Substitutions in a nanobody designed against an Mth938 domain-containing protein

The starting design was a 119-residue nanobody modelled against an Mth938 domain-containing protein from Gnathostomata, where it lay over a helix and the neighbouring strands.

Target sequence: MSSPEIISLSWGQMKVQGSTTNYKDCKVWPGGSRAWDWRETGTEHSPGVQPADVKEVVEKGVQTLVIGRGMNEALKVSPSTVEYLEKQGIDVRVLQTEQAVKEYNALVAQGVRVGGVFHSTC

Starting design: EVQLVESGGGLVQAGGSLRLSCAASGFLSGDAVNGWYRQAPGKQRVVVASIFSDDFKIYANSVKGRFTISRDNAKNTVYLQMNSLKPEDTAVYYCARVDLIGLSYKQSWGQGTQVTVSS

Folding the sequences together gives this model.
């Protein structure tokens, strides 16, 4: 299955192709998306995104994973998360969320099996 | 308007090497992703390698370790160095450029160059 495009992004709102949900934080993978609920993993802005936050996307089978760390780049990404992804052979991009969405959509256009986790507020 | 011209294709024996070039001209944004695709006879066109404006590179698993994408910004040219070629690498190779414009994009294609790998 192909990765869905991110259709719109504004502060605290994201829409993904094939979903009717308006996400604040979302996970996206080839064939799907869902809300990224930080309570599931205990994630906070610091120390940031944990391996547990990306594990579901990794398990869907991706070549590349894009992390949107917030519109103001306030969400940190722990070094252990990058190491976890690299150990899986997954190319990882950690970016401000506007640029993250742009690069994610470019990878979708190129037919890459790309996934991501995106934070659309601070 | 962006124009892409591939060169460097040809016939090569298995185990050999070729270097493809993709020269870009026209109005080029600074925020783009360049890629190489290939289309084997009877197959869909698939991505082989991509390079981002900051030199981050992505490869299809079938070519990792054998192919290298690179860029010369002074010449607006993207390269694909293909080593240890196999008959299954036989395809028409296309370069493509995705110019990033807001949340949208514009994709441009070259004409293609034939690569034939004989056993």
């Amino acid at each position: 299955m192909s990765s869905p495009e991110i259709i719109s992004l504004s502060w605290g709102q994201m829409k993904v192709q094939g979903s009717t949900t308006n996400y604040k934080d979302c996970k996206v993978w080839p064939g799907g998306s869902r809300a990224w609920d930080w309570r599931e993993t205990g994630t906070e802005h610091s120390p940031g995104v944990q391996p547990a936050d990306v594990k579901e996307v990794v398990e869907k089978g991706v070549q590349t994973l894009v992390i949107g760390r917030g519109m103001n780049e306030a969400l940190k990404v722990s070094p252990s998360t990058v190491e976890y992804l690299e150990k899986q052979g997954i190319d990882v991009r950690v970016l401000q969320t506007e640029q993250a969405v742009k690069e994610y959509n470019a990878l979708v256009a190129q037919g890459v099996r790309v996934g991501g986790v995106f934070h659309s507020t601070c | 308007e962006v124009q892409l011209v591939e060169s460097g294709g040809g016939l090569v024996q298995a185990g050999g090497s070729l270097r493809l070039s993709c020269a870009a001209s026209g109005f080029l944004s600074g925020d783009a992703v360049n890629g190489w695709y290939r289309q084997a006879p009877g197959k869909q066109r698939v991505v082989v390698a991509s390079i981002f404006s900051d030199d981050f590179k992505i490869y299809a698993n079938s070519v990792k370790g054998r192919f290298t994408i690179s860029r010369d910004n002074a010449k607006n040219t993207v390269y694909l160095q293909m080593n240890s070629l196999k008959p299954e690498d036989t395809a028409v190779y296309y370069c493509a450029r995705v110019d990033l414009i807001g949340l949208s994009y514009k994709q441009s294609w070259g004409q293609g160059t034939q690569v034939t790998v004989s056993s």

All structures and effects on binding were computed, and none was tested experimentally. Numbering is sequential along each chain, not by an antibody scheme, and residues belong to the binder unless labelled as the target's.

Along the helix, Asp31 hydrogen-bonded to target Gln99, Leu100 lay against target Lys102, and Val33 and Val98 met target Ala106. Target Gln110 was hydrogen-bonded by Ser50 and flanked by framework Tyr37 and Val47. On one side, CDR2 supplied hydrophobic contacts and a salt bridge to target Arg93. On the other, CDR3 reached the target's N-terminal segment. This design was the first incumbent, the running best from which each candidate was made.

(1) Val33Met/Ile58Arg lowered predicted affinity. Val33 had touched target Ala106, and Ile58 had rested on target Thr64 and Leu107. The candidate could not be placed reliably, leaving its contacts unknown. A charge beside the target's leucine may have been unfavourable, but neither substitution was tested alone.

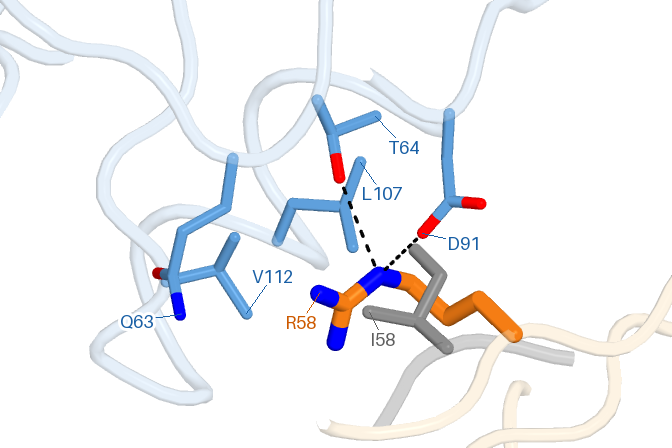
Ile58Arg is shown with target Thr64, Asp91 and Leu107, the old side chain in gray, the new in orange and target residues in blue. Throughout, dashed lines are the polar contacts of just the one model drawn; only those that persist from model to model count as bonds in the text.

(2) Gly30Ser/Phe56Tyr scored below the incumbent. Gly30 had made no lasting contact, whereas Phe56 had lain across target Asp91 and Arg93. The added hydroxyl or the loss of glycine's flexibility could have mattered, but the modelled complex was too uncertain to tell.

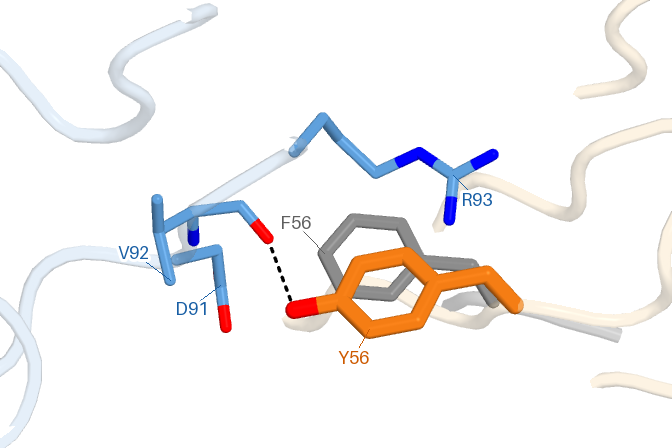
Phe56Tyr is shown with target Asp91, Val92 and Arg93.

(3) With Phe52His/Phe56Trp, computed binding went down. The two phenylalanines had covered target Glu103 and Leu107, and target Asp91 and Arg93, respectively. No dependable binding mode emerged. A more polar ring at 52 and a bulkier one at 56 may together have fitted this surface poorly.

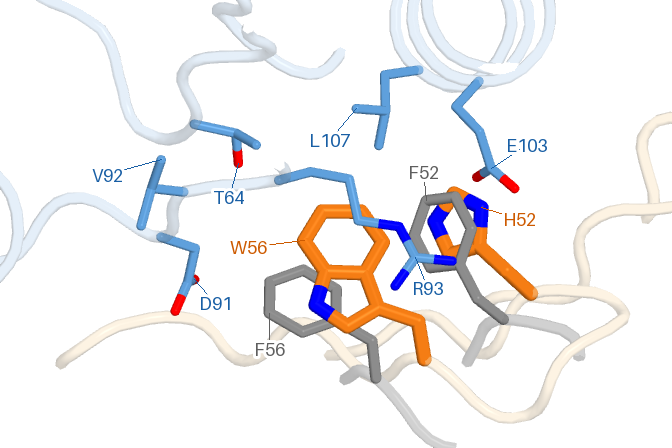
Phe52His and Phe56Trp appear with target Asp91, Arg93, Glu103 and Leu107.

(4) Predicted affinity was lower for Leu103Asp/Tyr105Phe. Leu103 had sat among target Ser8, Leu9 and Val101, while Tyr105 had hydrogen-bonded to target Glu5 and touched target Ala109. The new arrangement was unresolved. Phenylalanine lacks tyrosine's hydroxyl, and aspartate would probably be costly to bury in the largely nonpolar site that leucine had filled.

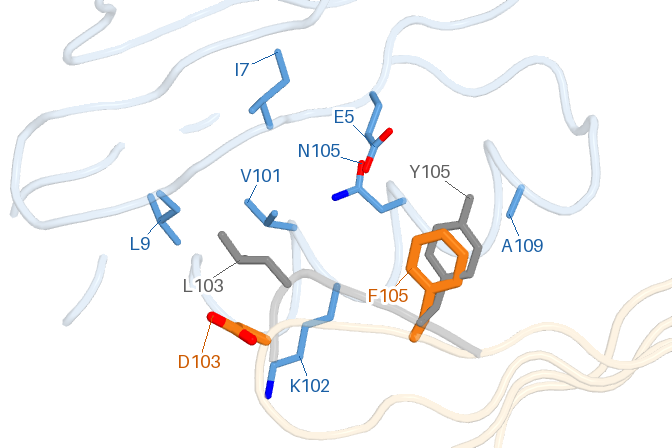
Leu103Asp and Tyr105Phe appear with target Glu5, Leu9, Val101 and Ala109.

(5) Leu100Val/Gly102Leu also scored below the incumbent. Leu100 had leaned on target Lys102, which Gly102 only grazed. Valine's shorter reach or the new bulk at 102 might have disturbed CDR3, although there was no trustworthy placement to show it.

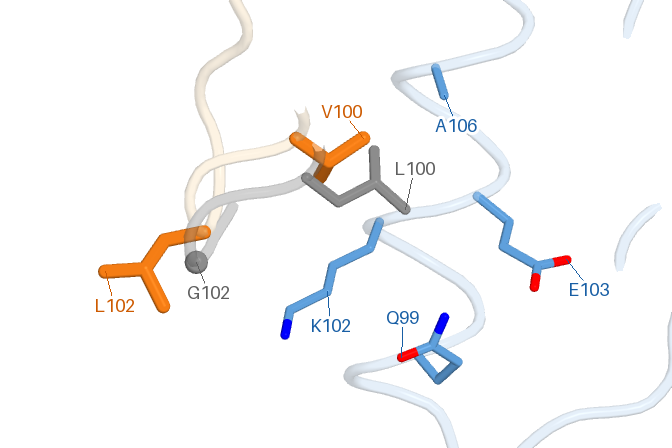
Leu100Val and Gly102Leu are drawn with target Gln99, Lys102, Glu103 and Ala106.

(6) Computed binding went down with Phe52Leu/Ile58Ala. Both original side chains had contacted target Leu107, and both replacements were smaller. Thinner hydrophobic cover there was a plausible cause, though the candidate's position on the target remained uncertain.

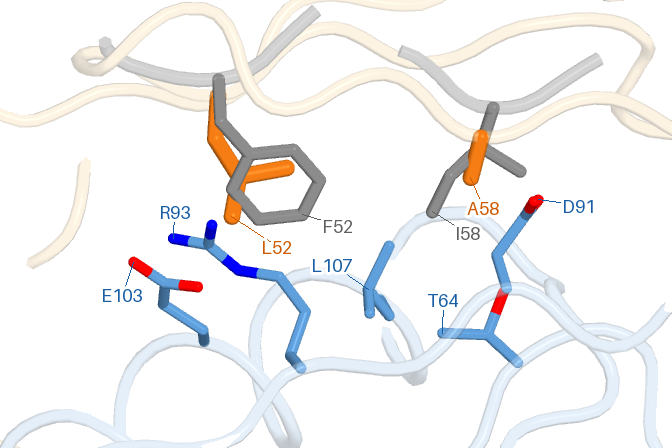
Phe52Leu and Ile58Ala are drawn with target Thr64, Glu103 and Leu107.

(7) Ser50Ala/Asp54Thr/Tyr105Ile gave a lower predicted affinity. It removed the groups that had hydrogen-bonded to target Gln110 and Glu5, along with the charge paired with target Arg93. With no reliable complex, the cost could not be divided among the substitutions.

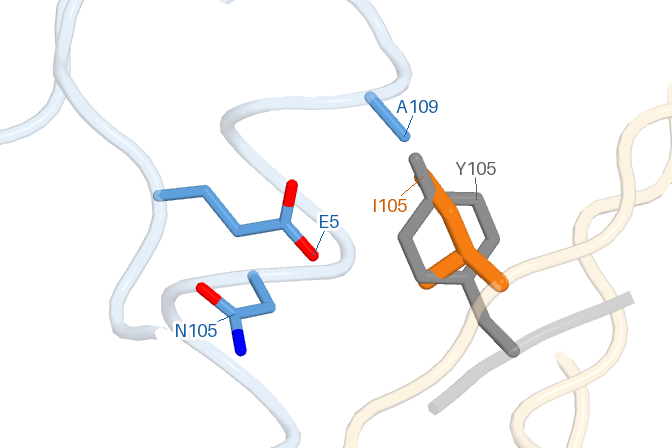
Tyr105Ile is shown with target Glu5, Asn105 and Ala109.

(8) The Phe56Lys/Leu103Ile candidate scored below the incumbent. Its contacts could not be established. Lysine replaced a ring lying on target Arg93 with a potentially repulsive charge, while isoleucine altered the shape offered to target Val101 but kept it hydrophobic. The starting design remained the incumbent.

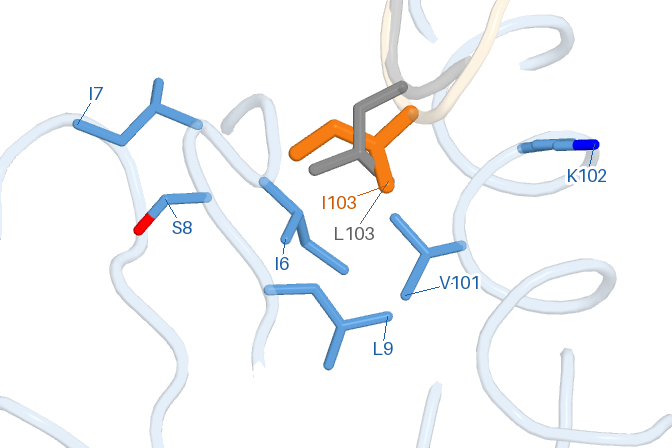
Leu103Ile is shown with target Ile7, Ser8, Leu9 and Val101.

(9) Leu100Met/Leu103Ile gave a much higher predicted affinity and became the incumbent. Where Leu100 had met only target Lys102, the longer, flexible methionine also reached target Glu103 and Ala106. Ile103 kept target Ser8 and Val101, exchanged target Leu9 for Ile7, and made a backbone hydrogen bond to target Asn105, against which Tyr105 now also rested. CDR3 apparently fitted the helix more closely, though neither substitution was isolated. The presence of Ile103 here made Phe56Lys the likelier liability in candidate 8.

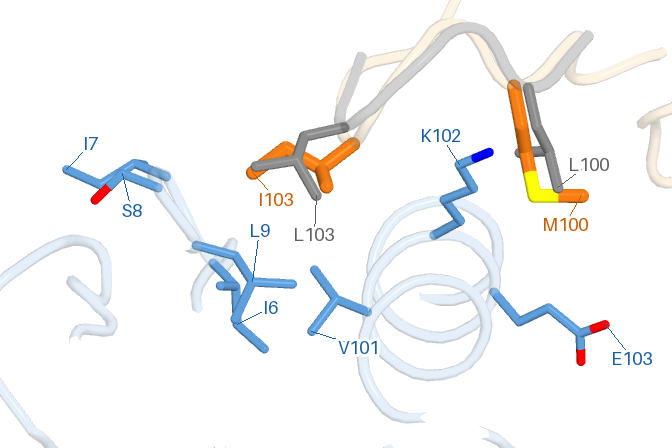
Leu100Met and Leu103Ile appear with target Ile7, Ser8, Val101, Lys102 and Glu103.

(10) With Asp31Asn/Gln107Val, computed binding went up, and both substitutions were carried forward. In the previous incumbent, Asp31 had a hydrogen bond to target Gln99 and a salt bridge to target Lys102, whereas Asn31 only brushed them. Gln107 had been marginally in contact with target Ala109 and Gln110, and Val107 grazed just the former. These contacts did not explain the gain.

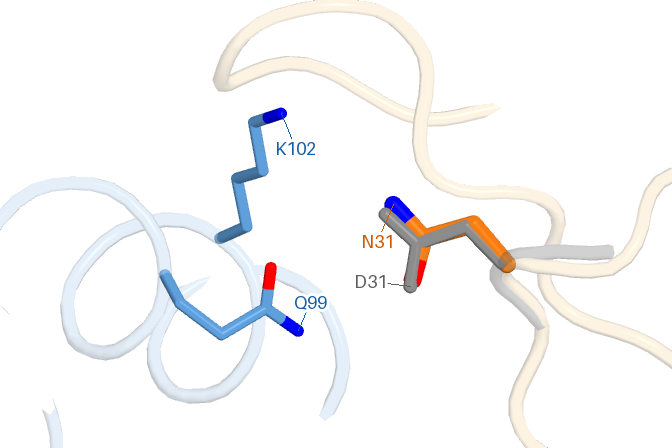
Asp31Asn is shown with target Gln99 and Lys102.

(11) Asp55Gly/Tyr105Pro scored about level with the incumbent and was not retained. Position 55 had no stable contact before or after. Proline gave up target Glu5 and Ala109, kept target Asn105 and added target Ala106. Nearby, Ile101 gained a backbone hydrogen bond to target Lys102 and Ile103 lost target Ile7, so gains and losses may have cancelled.

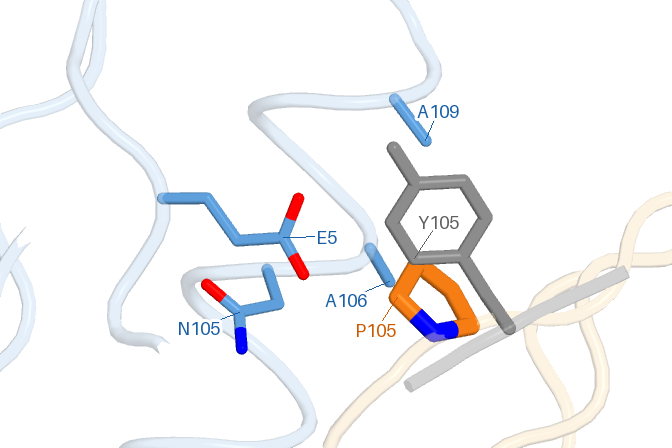
Tyr105Pro is drawn with target Glu5, Asn105, Ala106 and Ala109.

(12) Predicted affinity was much lower for Ser50Met/Gly102His. Methionine traded serine's hydrogen bond to target Gln110 for packing against that residue and target Leu107. His102, like glycine, scarcely reached target Lys102. New contacts from Tyr37 and Val98 to target Gln110 did not compensate. Position 50 may need a small polar group, or the loop may need glycine at 102, as candidate 5 had also hinted.

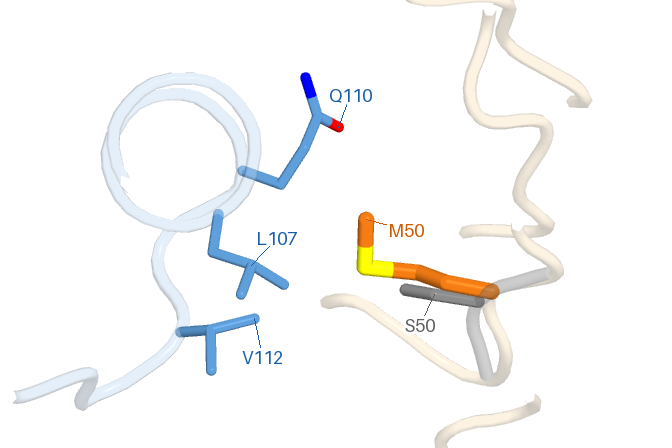
Ser50Met is shown with target Leu107, Gln110 and Val112.

(13) Gly30Ser/Asp55Gly left computed binding essentially unchanged, and the incumbent stood. Neither position engaged the target consistently in either form. This tolerance of Ser30 pointed to Phe56Tyr as the more probable cause of the decline in candidate 2.

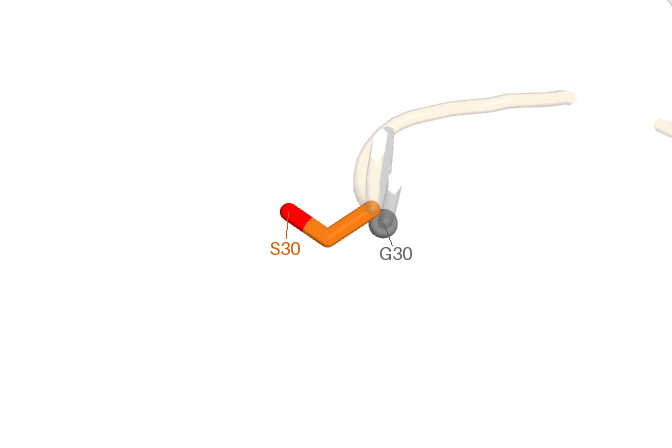
Gly30Ser is shown with no target residue near enough to be drawn.

(14) Asn34Tyr/Phe52Arg/Asp54Gln scored far below the incumbent. Arg52 formed a salt bridge with target Glu103 but gave up target Leu107 and brought its positive charge close to target Arg93. Gln54 lost the salt bridge to that arginine, and Tyr34 lost a faint contact with target Gln110. The binder shifted, parting Phe56 and Ile58 from target Asp91. Replacing attraction with repulsion at target Arg93 probably contributed.

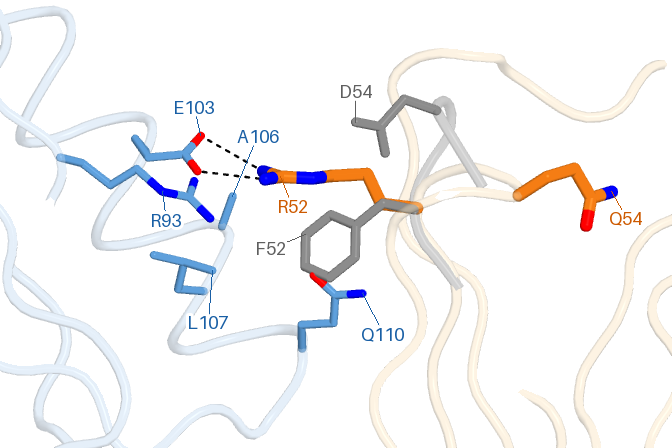
Phe52Arg and Asp54Gln appear with target Arg93, Glu103 and Leu107, the old binder superimposed on the new pose.

(15) Computed binding went down sharply with Asn34Thr/Asp54Trp. Position 34 still only skimmed target Gln110, while Trp54 lay against target Glu103 instead of pairing with target Arg93. Ile58 also lost target Asp91, and Ile103 lost target Ile7. Every candidate lacking Asp54 had scored lower, suggesting that its salt bridge mattered, although it was never substituted alone.

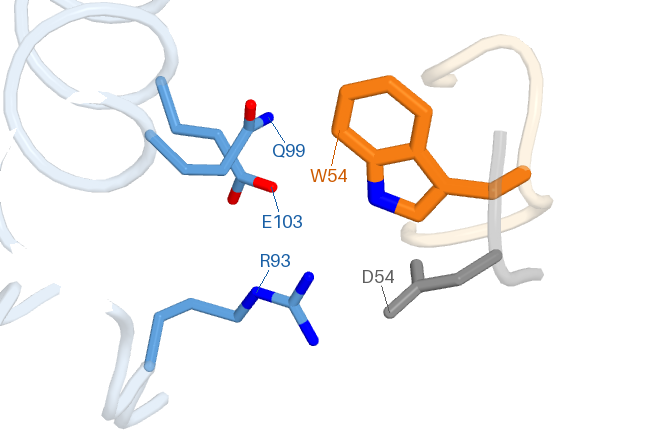
Asp54Trp is drawn with target Arg93, Gln99 and Glu103.

(16) Val33Leu/Val98Leu/Tyr105Pro scored above the incumbent and replaced it. Val33 had been only loosely in contact with target Ala106 and Gln110, whereas Leu33 settled against both and against target Leu107. Leu98 kept target Ala106, and Pro105 again rested on target Asn105 and Ala106, giving up the bond to target Glu5. Tyr37 gained a hydrogen bond to target Gln110, Val47 met the same residue, and Phe52 reached target Arg93, though Ile103 lost target Ile7. Because proline had brought no gain in candidate 11, fuller coverage of the helix by the leucines was a plausible but unproven explanation.

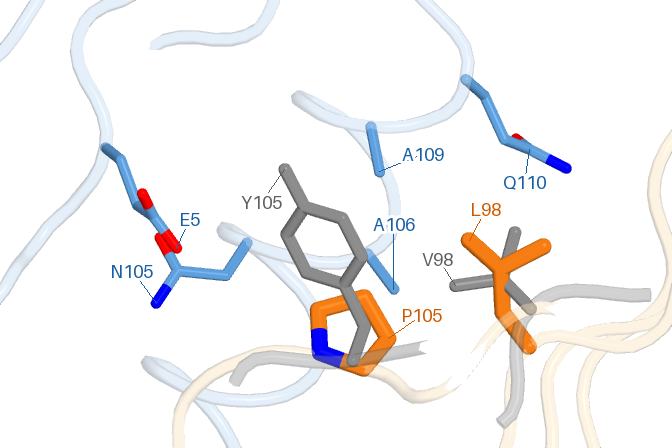
Val98Leu and Tyr105Pro appear with target Glu5, Asn105, Ala106, Ala109 and Gln110.

Candidate 16 was the best design overall, with a confidently modelled interface and a predicted affinity far higher than that of the starting design. It carried Asp31Asn/Val33Leu/Val98Leu/Leu100Met/Leu103Ile/Tyr105Pro/Gln107Val.

Final design: EVQLVESGGGLVQAGGSLRLSCAASGFLSGNALNGWYRQAPGKQRVVVASIFSDDFKIYANSVKGRFTISRDNAKNTVYLQMNSLKPEDTAVYYCARLDMIGISPKVSWGQGTQVTVSS

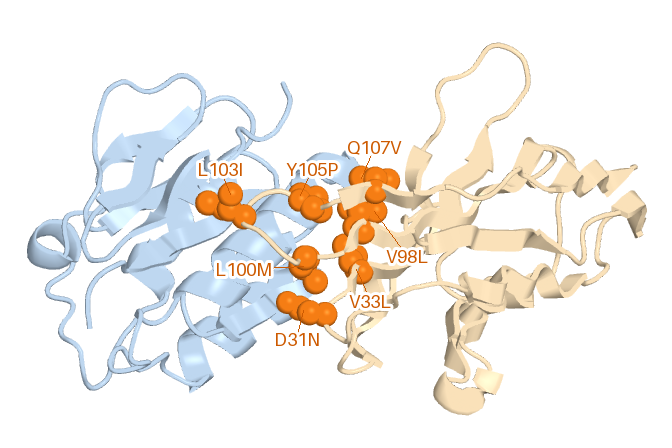
The final complex is shown with the target in pale blue, the binder in pale orange and side chains that differ from the start as orange spheres.

Taken together, the predictions favoured nonpolar side chains along the target helix: leucines at 33 and 98 around target Ala106, methionine at 100 spanning target Lys102 to Ala106, and isoleucine at 103 between target Val101 and the N-terminal strand. Proline was accommodated at 105, and neutral Asn31 sufficed to hydrogen-bond to target Gln99 in the final model. They also favoured keeping CDR2's contacts, with small, polar Ser50 joining Tyr37 at target Gln110, acidic Asp54 opposite target Arg93, and hydrophobic Phe52, Phe56 and Ile58 over target Leu107, Arg93 and Asp91. Positions 30 and 55 tolerated the substitutions tried. Although always tested in combination, the changes to avoid appeared to be positive charge at 52, 56 or 58, reshaping those hydrophobic side chains, loss of the acid at 54, an acid at 103, and bulk at 50 or 102.